Antibody Fv variants against a 4-fold beta flower domain-containing protein from Alphaproteobacteria

Target sequence: MDFFDKGGKATCYTPDGEHLYGWTGKPVGYFSDDRVYAFNGKLLGWFSDGWLYDRKNKPALFSSDASGGPTKPVLSVLPVKSVRSVRPIKSVRQVAHVRPVKSLSWSQYSSALYFQQ

Starting Fv: VH: DVQLQESGPSLVKPSQTLSLTCSVTGDSISNKFWSWIRKFPGNRLEYMGYVWGSTFTYYNPSLKSRISITRDTSKNQYYLDLNSVTTEDTATYYCANLRKGYWGQGTLVTVSA VL: DIVLTQSPATLSVTPGNSVSLSCRASQSISDFLHWYQQKSHESPRLLIKYANTLQSGIPSRFSGSGSGTDFTLSINSVETEDFGMYFCQQSESMPFTFGGGTKLEIK

In silico complex, binder last:
Amino acid sequence: MDFFDKGGKATCYTPDGEHLYGWTGKPVGYFSDDRVYAFNGKLLGWFSDGWLYDRKNKPALFSSDASGGPTKPVLSVLPVKSVRSVRPIKSVRQVAHVRPVKSLSWSQYSSALYFQQ
Amino acid sequence: DVQLQESGPSLVKPSQTLSLTCSVTGDSISNKFWSWIRKFPGNRLEYMGYVWGSTFTYYNPSLKSRISITRDTSKNQYYLDLNSVTTEDTATYYCANLRKGYWGQGTLVTVSA
Amino acid sequence: DIVLTQSPATLSVTPGNSVSLSCRASQSISDFLHWYQQKSHESPRLLIKYANTLQSGIPSRFSGSGSGTDFTLSINSVETEDFGMYFCQQSESMPFTFGGGTKLEIK
């Protein structure tokens, strides 16, 4: 599953439905149930209905079939995926805060910076 | 303790719809990755598809015109519908969460006139 | 679709001896290879994720190795409870695919 930013640029993807990679092949995060984590254990936000929401529950990245968020842009052509790097060890996960009220406004992290929150 | 259990008819006639239920206990099906897999006579396994969260589905292209995977969170169940079955759809059907390695016990469905 | 070829189809072993089971992919799948055990009349049991990550509750006599196209499941000092079918599964791309299996049986 491929994820795109608010400009329609391919930003990250999941081959297995568990791990997230950038197009450079860098492992950038993973899912635990509906939550998205960086490998250092920081909560990045939530996945629902094809959207990656940020820590403030603002929609940041979307799949082509995503629903329930802001109007999706026209998608750019997918670049070729680079060979993936070895995943780091998953650190102890941060205790997730209560999911805030859902926003329809795009996240300020609608880019690869989603993984640097 | 998470358990998955398949239920539905063991015999279906050709051209009918095969409908199966996966009942999940010990975990909520909401916002999680749930699959259907089948095992043919002779031990060949085929990945059929998934539902993830409320509305995300993937269907194996070999089945996409015939397959539907849905869910009901109030019952904590997800479903397989396979239309226009033939005898070649005779298999043991499994529900699974492949991220966690949870599988149901399997249910044999025979397609026969 | 990515084809996974398991060999041998049947492996006979005396308990206490060690064995290796092979899984080969038709193209590179990095480390997206998982190993399952299935005994008669039971559901599949996940042993190894991502080529070499032993799952919780699985005995340490099981191990996995490999990357790319060639993968190995090793069982050191086979016990009687280990007999049954072993499948590999790839998660590199959809549809996920499974190997044809290796039957581990008592010699």
């Amino acid at each position: 599953m491929d994820f795109f930013d608010k400009g329609g640029k391919a930003t990250c993807y999941t081959p297995d439905g568990e791990h997230l990679y950038g197009w450079t092949g860098k492992p950038v995060g993973y899912f635990s149930d509906d939550r998205v984590y960086a490998f250092n254990g920081k909560l990045l936000g939530w996945f629902s209905d094809g959207w990656l929401y940020d820590r403030k529950n603002k929609p940041a990245l979307f799949s082509s079939d995503a629903s329930g968020g802001p109007t999706k842009p026209v998608l750019s052509v997918l670049p070729v995926k680079s060979v993936r790097s070895v995943r780091p060890i998953k650190s102890v996960r941060q205790v997730a805060h209560v999911r805030p009220v859902k926003s329809l406004s795009w996240s300020q992290y609608s880019s690869a910076l989603y993984f640097q929150q | 303790d998470v358990q998955l259990q398949e239920s539905g008819p063991s015999l279906v006639k050709p051209s009918q719809t095969l409908s199966l239920t996966c009942s999940v206990t010990g975990d909520s099906i909401s916002n999680k990755f749930w699959s259907w897999i089948r095992k043919f006579p002779g031990n060949r396994l085929e990945y059929m598809g998934y539902v993830w969260g409320s509305t995300f589905t993937y269907y194996n292209p070999s089945l996409k015109s015939r397959i539907s995977i849905t869910r009901d969170t109030s019952k904590n169940q997800y479903y397989l519908d396979l239309n226009s079955v033939t005898t070649e759809d005779t298999a043991t059907y499994y529900c699974a969460n492949l991220r966690k390695g949870y599988w149901g016990q399997g249910t044999l469905v025979t397609v026969s006139a | 679709d990515i084809v996974l070829t398991q060999s041998p189809a049947t492996l006979s072993v005396t308990p206490g001896n060690s064995v290796s089971l092979s899984c080969r992919a038709s193209q590179s799948i990095s480390d997206f290879l998982h190993w399952y055990q299935q005994k008669s009349h039971e559901s599949p049991r996940l042993l190894i994720k991502y080529a070499n990550t032993l799952q919780s509750g699985i005995p340490s006599r099981f191990s996995g190795s490999g990357s790319g196209t060639d993968f190995t499941l090793s069982i050191n000092s086979v016990e009687t409870e280990d007999f049954g079918m072993y499948f590999c599964q790839q998660s590199e791309s959809m549809p996920f695919t499974f190997g044809g299996g290796t039957k581990l049986e008592i010699k």

The site comprised target residues M1, T14, H19, Y21, F31, F47 and S48 in strands, and P15 to E18, D33, D34, D49, G50, S63, D65, V83, R84, R87 and S67 in loops. At the start, the heavy chain covered a hydrophobic patch formed by target M1, F31 and F47, while the light chain met the P15 to E18 loop and the two arginines. Antibody residues are numbered sequentially along each chain. All structures and binding effects described here were computed, not measured. Each variant was made from, and compared with, the best design up to that point, called the working design.

Heavy-chain N31D, in CDR-H1, ranked better and became the working design. The asparagine had rested against target D34. The aspartate kept that contact and added a backbone-to-backbone hydrogen bond, while light-chain S30 gained a hydrogen bond to target R84. Because the mutation also put two negative charges close together, the benefit may have come from a small shift in fit.

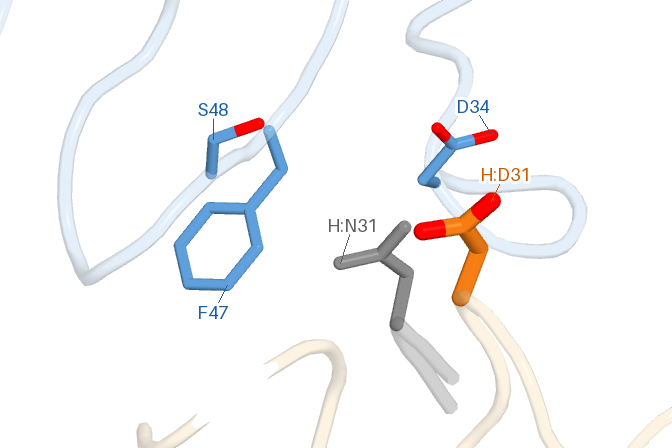
Heavy-chain N31D beside target D34, F47 and S48, with the old side chain gray, the new one orange and target residues blue. Dashes in these pictures mark polar contacts in a single prediction; the text counts only contacts that most of the models share.

Heavy-chain R99N, in CDR-H3, made predicted binding far weaker. Both residues hydrogen-bonded to the backbone of target G17, but the two bonds gained with heavy-chain N31D disappeared, as did the contact of light-chain S91 with target D16. Arginine's reach and positive charge probably suited the surrounding acidic loops in a way that a short, neutral amide could not.

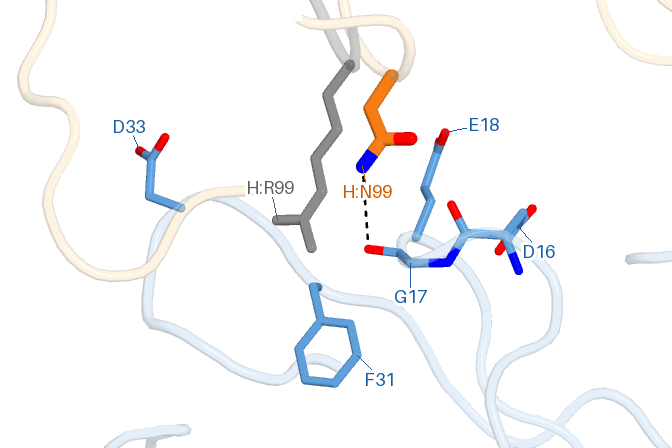
Heavy-chain R99N with target D16, G17, E18, F31 and D33.

The calculation disfavored light-chain S93N, in CDR-L3. The serine had only grazed target P15, and the asparagine made no consistent contact. So small a change in contacts did not explain the decline.

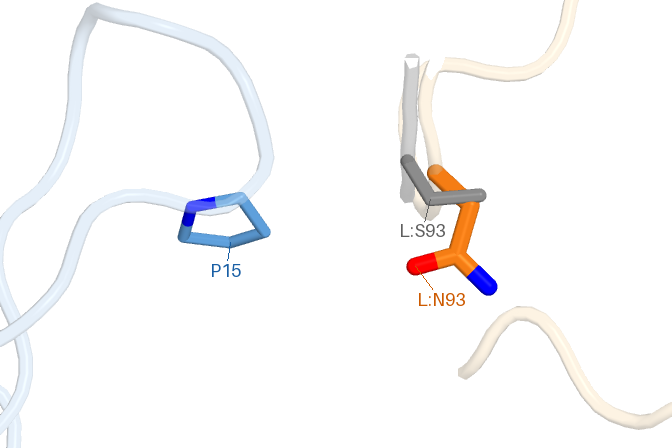
Light-chain S93N near target P15.

Heavy-chain Y50D, in CDR-H2, ranked far worse. The tyrosine had just brushed target M1, and the aspartate found no stable partner. Hydrogen bonds from heavy-chain S54 to target D49 and from light-chain S30 to target R84 were also lost, suggesting that the ring supported the binding surface indirectly.

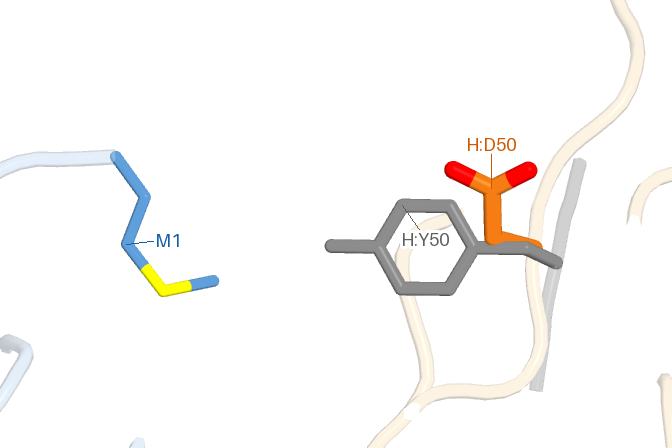
Heavy-chain Y50D near target M1.

With heavy-chain Y50V, computed binding went down. Valine also lacked a lasting target contact, although heavy-chain F33 and W52 settled against target G17. The penalty was smaller than with aspartate, consistent with a position that prefers a large ring and tolerates a small hydrophobic group better than a charge.

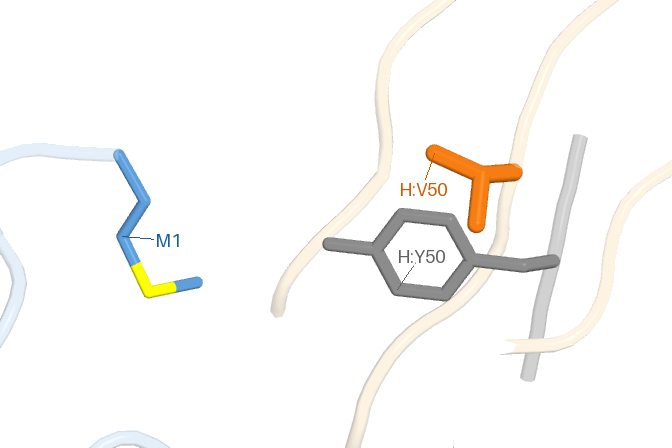
Heavy-chain Y50V near target M1.

Heavy-chain F56Y, in CDR-H2, was strongly disfavored by the calculation. The phenylalanine had lain against target M1, F47, D49, G50 and D65. Tyrosine reached target S63 and hydrogen-bonded to it, but left F47 and D49, and both bonds gained with heavy-chain N31D were lost. Accommodating the hydroxyl may have displaced the ring and cost more than the new bond returned.

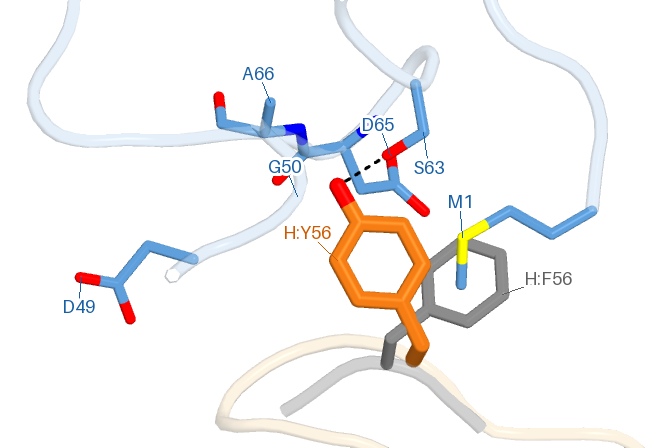
Heavy-chain F56Y with target M1, D49, G50, S63 and D65, the old binder overlaid on the new pose.

For light-chain S30N, in CDR-L1, predicted binding was much weaker. The serine's hydrogen bond to target R84 gave way to one with that residue's backbone, which light-chain E92 now also bonded to, while heavy-chain D31 lost its backbone bond to target D34. The contacts gave no clear reason for so large a drop.

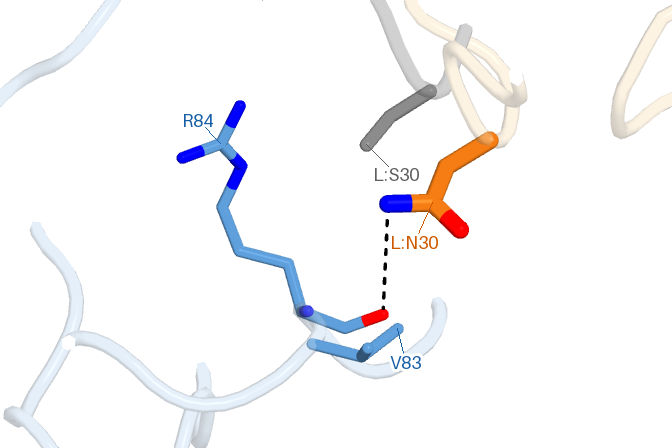
Light-chain S30N beside target V83 and R84.

Light-chain D31W, also in CDR-L1, ranked far worse. The aspartate had formed a salt bridge with target R87, which a bulky, neutral indole cannot do. The variant could not be placed reliably on the target, so its new contacts were uncertain.

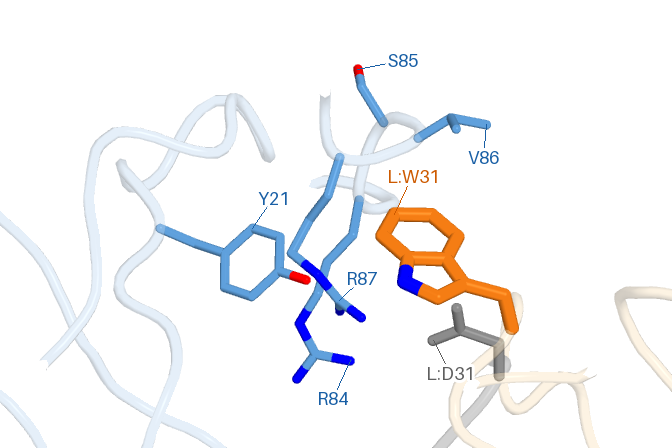
Light-chain D31W with target Y21, R84 and R87.

Computed binding fell sharply with heavy-chain W52L, in CDR-H2. The tryptophan had spanned target M1, F31 and F47, and with leucine no dependable binding orientation emerged. Leucine is hydrophobic too, so the patch probably needed the broad, flat face of the indole.

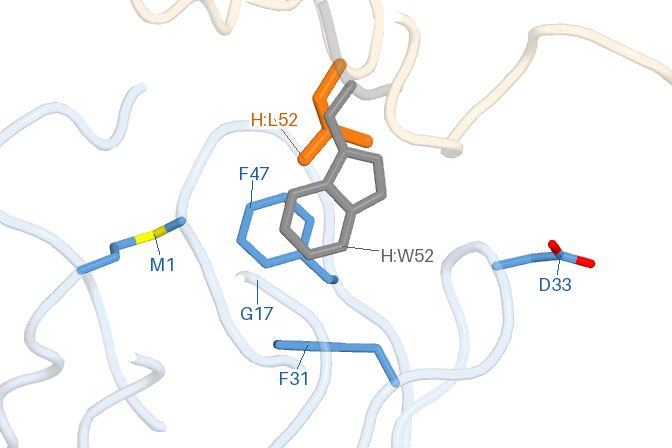
Heavy-chain W52L with target M1, F31 and F47, the variant overlaid on the earlier design's pose.

The calculation strongly disfavored light-chain F32P, in CDR-L1. The phenyl ring had nestled among target P15, D16, Y21 and R84, whereas proline held no persistent contact. Lost packing was the likely cause, though proline may also have distorted the antibody loop.

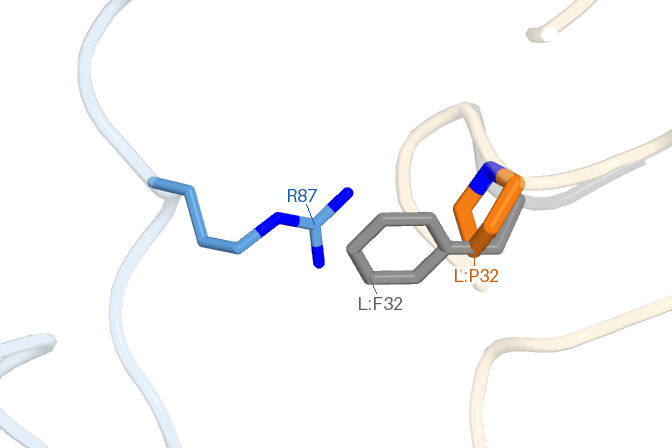
Light-chain F32P near target R87, the old binder overlaid on the new pose.

Heavy-chain F56M left predicted binding about the same, and was not carried forward. Methionine kept the contacts with target M1, D49, G50 and D65 but not F47, while heavy-chain D31 shifted from target D34 toward S48 and D49. An aromatic ring thus appeared dispensable here. The two bonds gained with heavy-chain N31D vanished without a clear penalty, so their loss was unlikely to explain the earlier declines by itself.

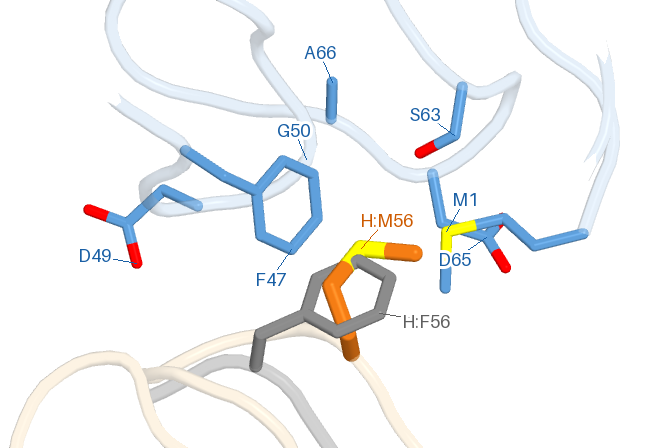
Heavy-chain F56M with target M1, F47, D49, G50 and D65.

Light-chain D31R made predicted binding far weaker. It replaced the acidic partner of target R87 with another positive charge, and the modelled placement became unreliable. Repulsion may have compounded the loss of the salt bridge.

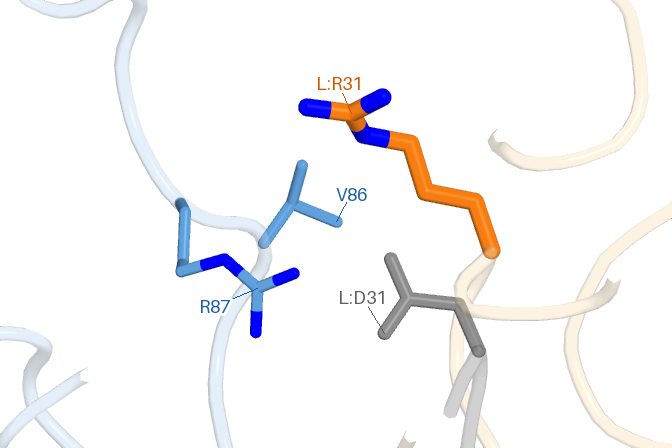
Light-chain D31R beside target V86 and R87.

Light-chain D31F ranked far worse, again without a trustworthy model of the complex. Tryptophan, arginine and phenylalanine all removed the negative charge facing target R87. That pointed to the salt bridge, although all were also larger than aspartate and size could have contributed.

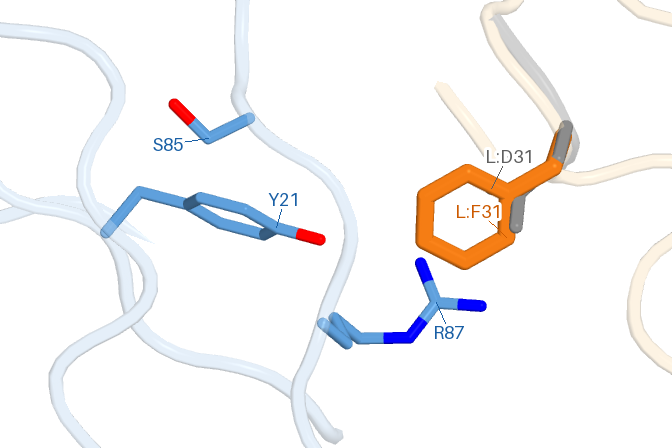
Light-chain D31F with target Y21, S85 and R87, the variant overlaid on the earlier design's pose.

With heavy-chain R99Y, computed binding went down steeply. Arginine had bonded to the backbone of target G17, while the tyrosine variant had no well-defined position on the target. Neither a small nor a large neutral residue had substituted for it, supporting a role for its charge and flexible length.

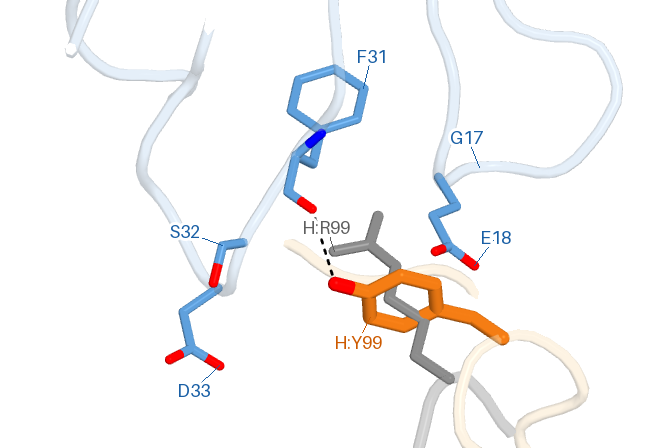
Heavy-chain R99Y with target G17, E18, F31 and D33.

Light-chain F96P, in CDR-L3, was heavily disfavored by the calculation. Phenylalanine had pressed against target D16, and proline did not maintain any target contact. The ring probably helped enclose that target loop, though a backbone effect of proline could not be excluded.

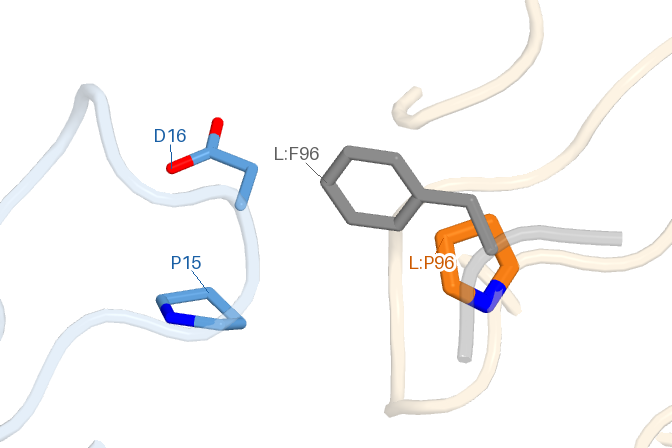
Light-chain F96P beside target P15 and D16.

Light-chain S91V, in CDR-L3, made predicted binding stronger and joined heavy-chain N31D in the working design. Serine and valine both sat against target D16, and no other contacts changed. The branched, nonpolar side chain may simply have filled the space more snugly.

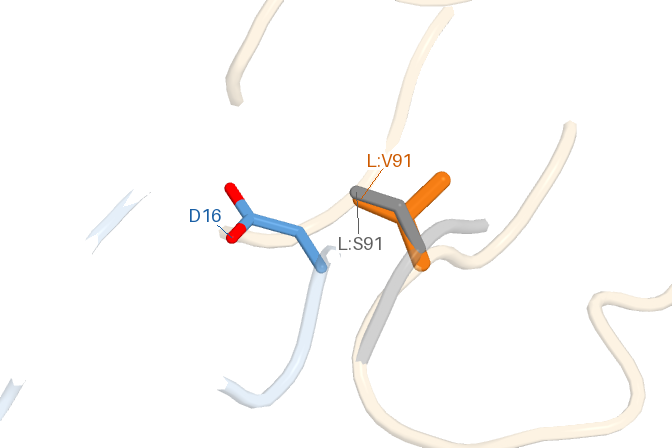
Light-chain S91V against target D16.

Heavy-chain K32Y, in CDR-H1, ranked about level and was not kept. The lysine had formed a salt bridge with target D33. Tyrosine gave this up but still touched D33, lay against target G17, and hydrogen-bonded to the backbones of G17 and E18. Among other rearrangements, heavy-chain R99 lost its own bond to G17, so gains and losses may have cancelled.

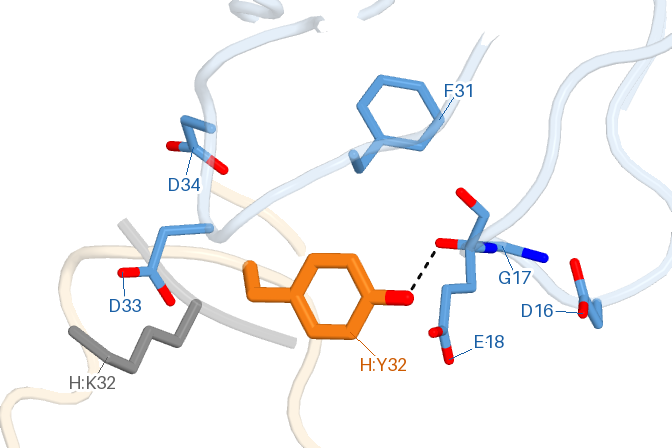
Heavy-chain K32Y with target G17, E18, D33 and D34.

Heavy-chain F56V together with light-chain S30N/E92N was favored by the calculation and became the working design. Heavy-chain V56 retained only target M1 from the phenylalanine's broad footprint. Light-chain N30 only skimmed target V83 and R84, where serine had made a hydrogen bond. Light-chain N92, in CDR-L3, traded the glutamate's salt bridge with target R84 for side-chain and backbone hydrogen bonds. Heavy-chain D31 again moved toward target S48 and D49. No single mutation could be credited, but S30N had ranked far worse alone, so its effect seemed to depend on the rest of the design.

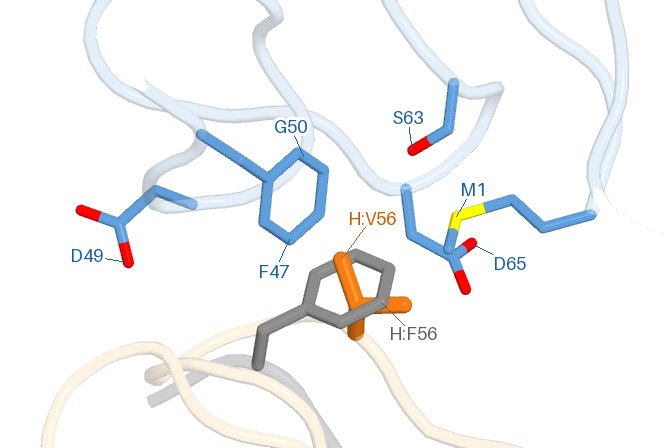
Heavy-chain F56V with target M1, F47, D49, G50 and D65.

The best design overall carried heavy-chain N31D/F56V and light-chain S30N/S91V/E92N. It ranked far better than the start, and its interface was predicted with confidence.

Final Fv: VH: DVQLQESGPSLVKPSQTLSLTCSVTGDSISDKFWSWIRKFPGNRLEYMGYVWGSTVTYYNPSLKSRISITRDTSKNQYYLDLNSVTTEDTATYYCANLRKGYWGQGTLVTVSA VL: DIVLTQSPATLSVTPGNSVSLSCRASQSINDFLHWYQQKSHESPRLLIKYANTLQSGIPSRFSGSGSGTDFTLSINSVETEDFGMYFCQQVNSMPFTFGGGTKLEIK

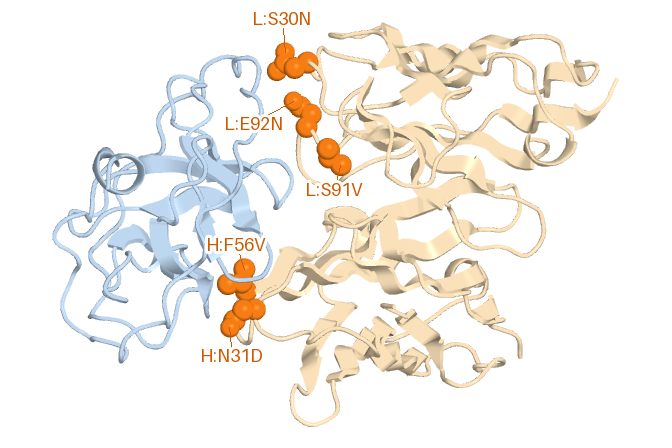
The final complex, with the target pale blue, the binder pale orange and the side chains that differ from the start as orange spheres.

Overall, the predictions favored large rings on the target's hydrophobic patch and around its P15 to E18 loop: heavy-chain W52 over target M1, F31 and F47, light-chain F32 against P15, D16, Y21 and R84, and light-chain F96 against D16. They preferred valine to serine at light-chain 91, and tyrosine at heavy-chain 50 despite its minimal contact. They also favored matched charges, with light-chain D31 facing target R87 and heavy-chain R99 reaching target G17 and D33 in the final model. Light-chain K49 and Y50 and heavy-chain K100 made further polar contacts with the target's acidic loops, but were never varied.

The calculation allowed more freedom at heavy-chain 32, where lysine and tyrosine ranked alike, and at heavy-chain 56, which accepted methionine and, in combination, valine. It preferred aspartate to asparagine at heavy-chain 31 despite nearby target acids, and accepted asparagines at light-chain 30 and 92 within that same combination. It argued against shrinking the central rings or replacing them with proline, removing the charge at heavy-chain 99, putting bulky or positive residues at light-chain 31, and introducing heavy-chain F56Y, light-chain S93N or light-chain S30N alone.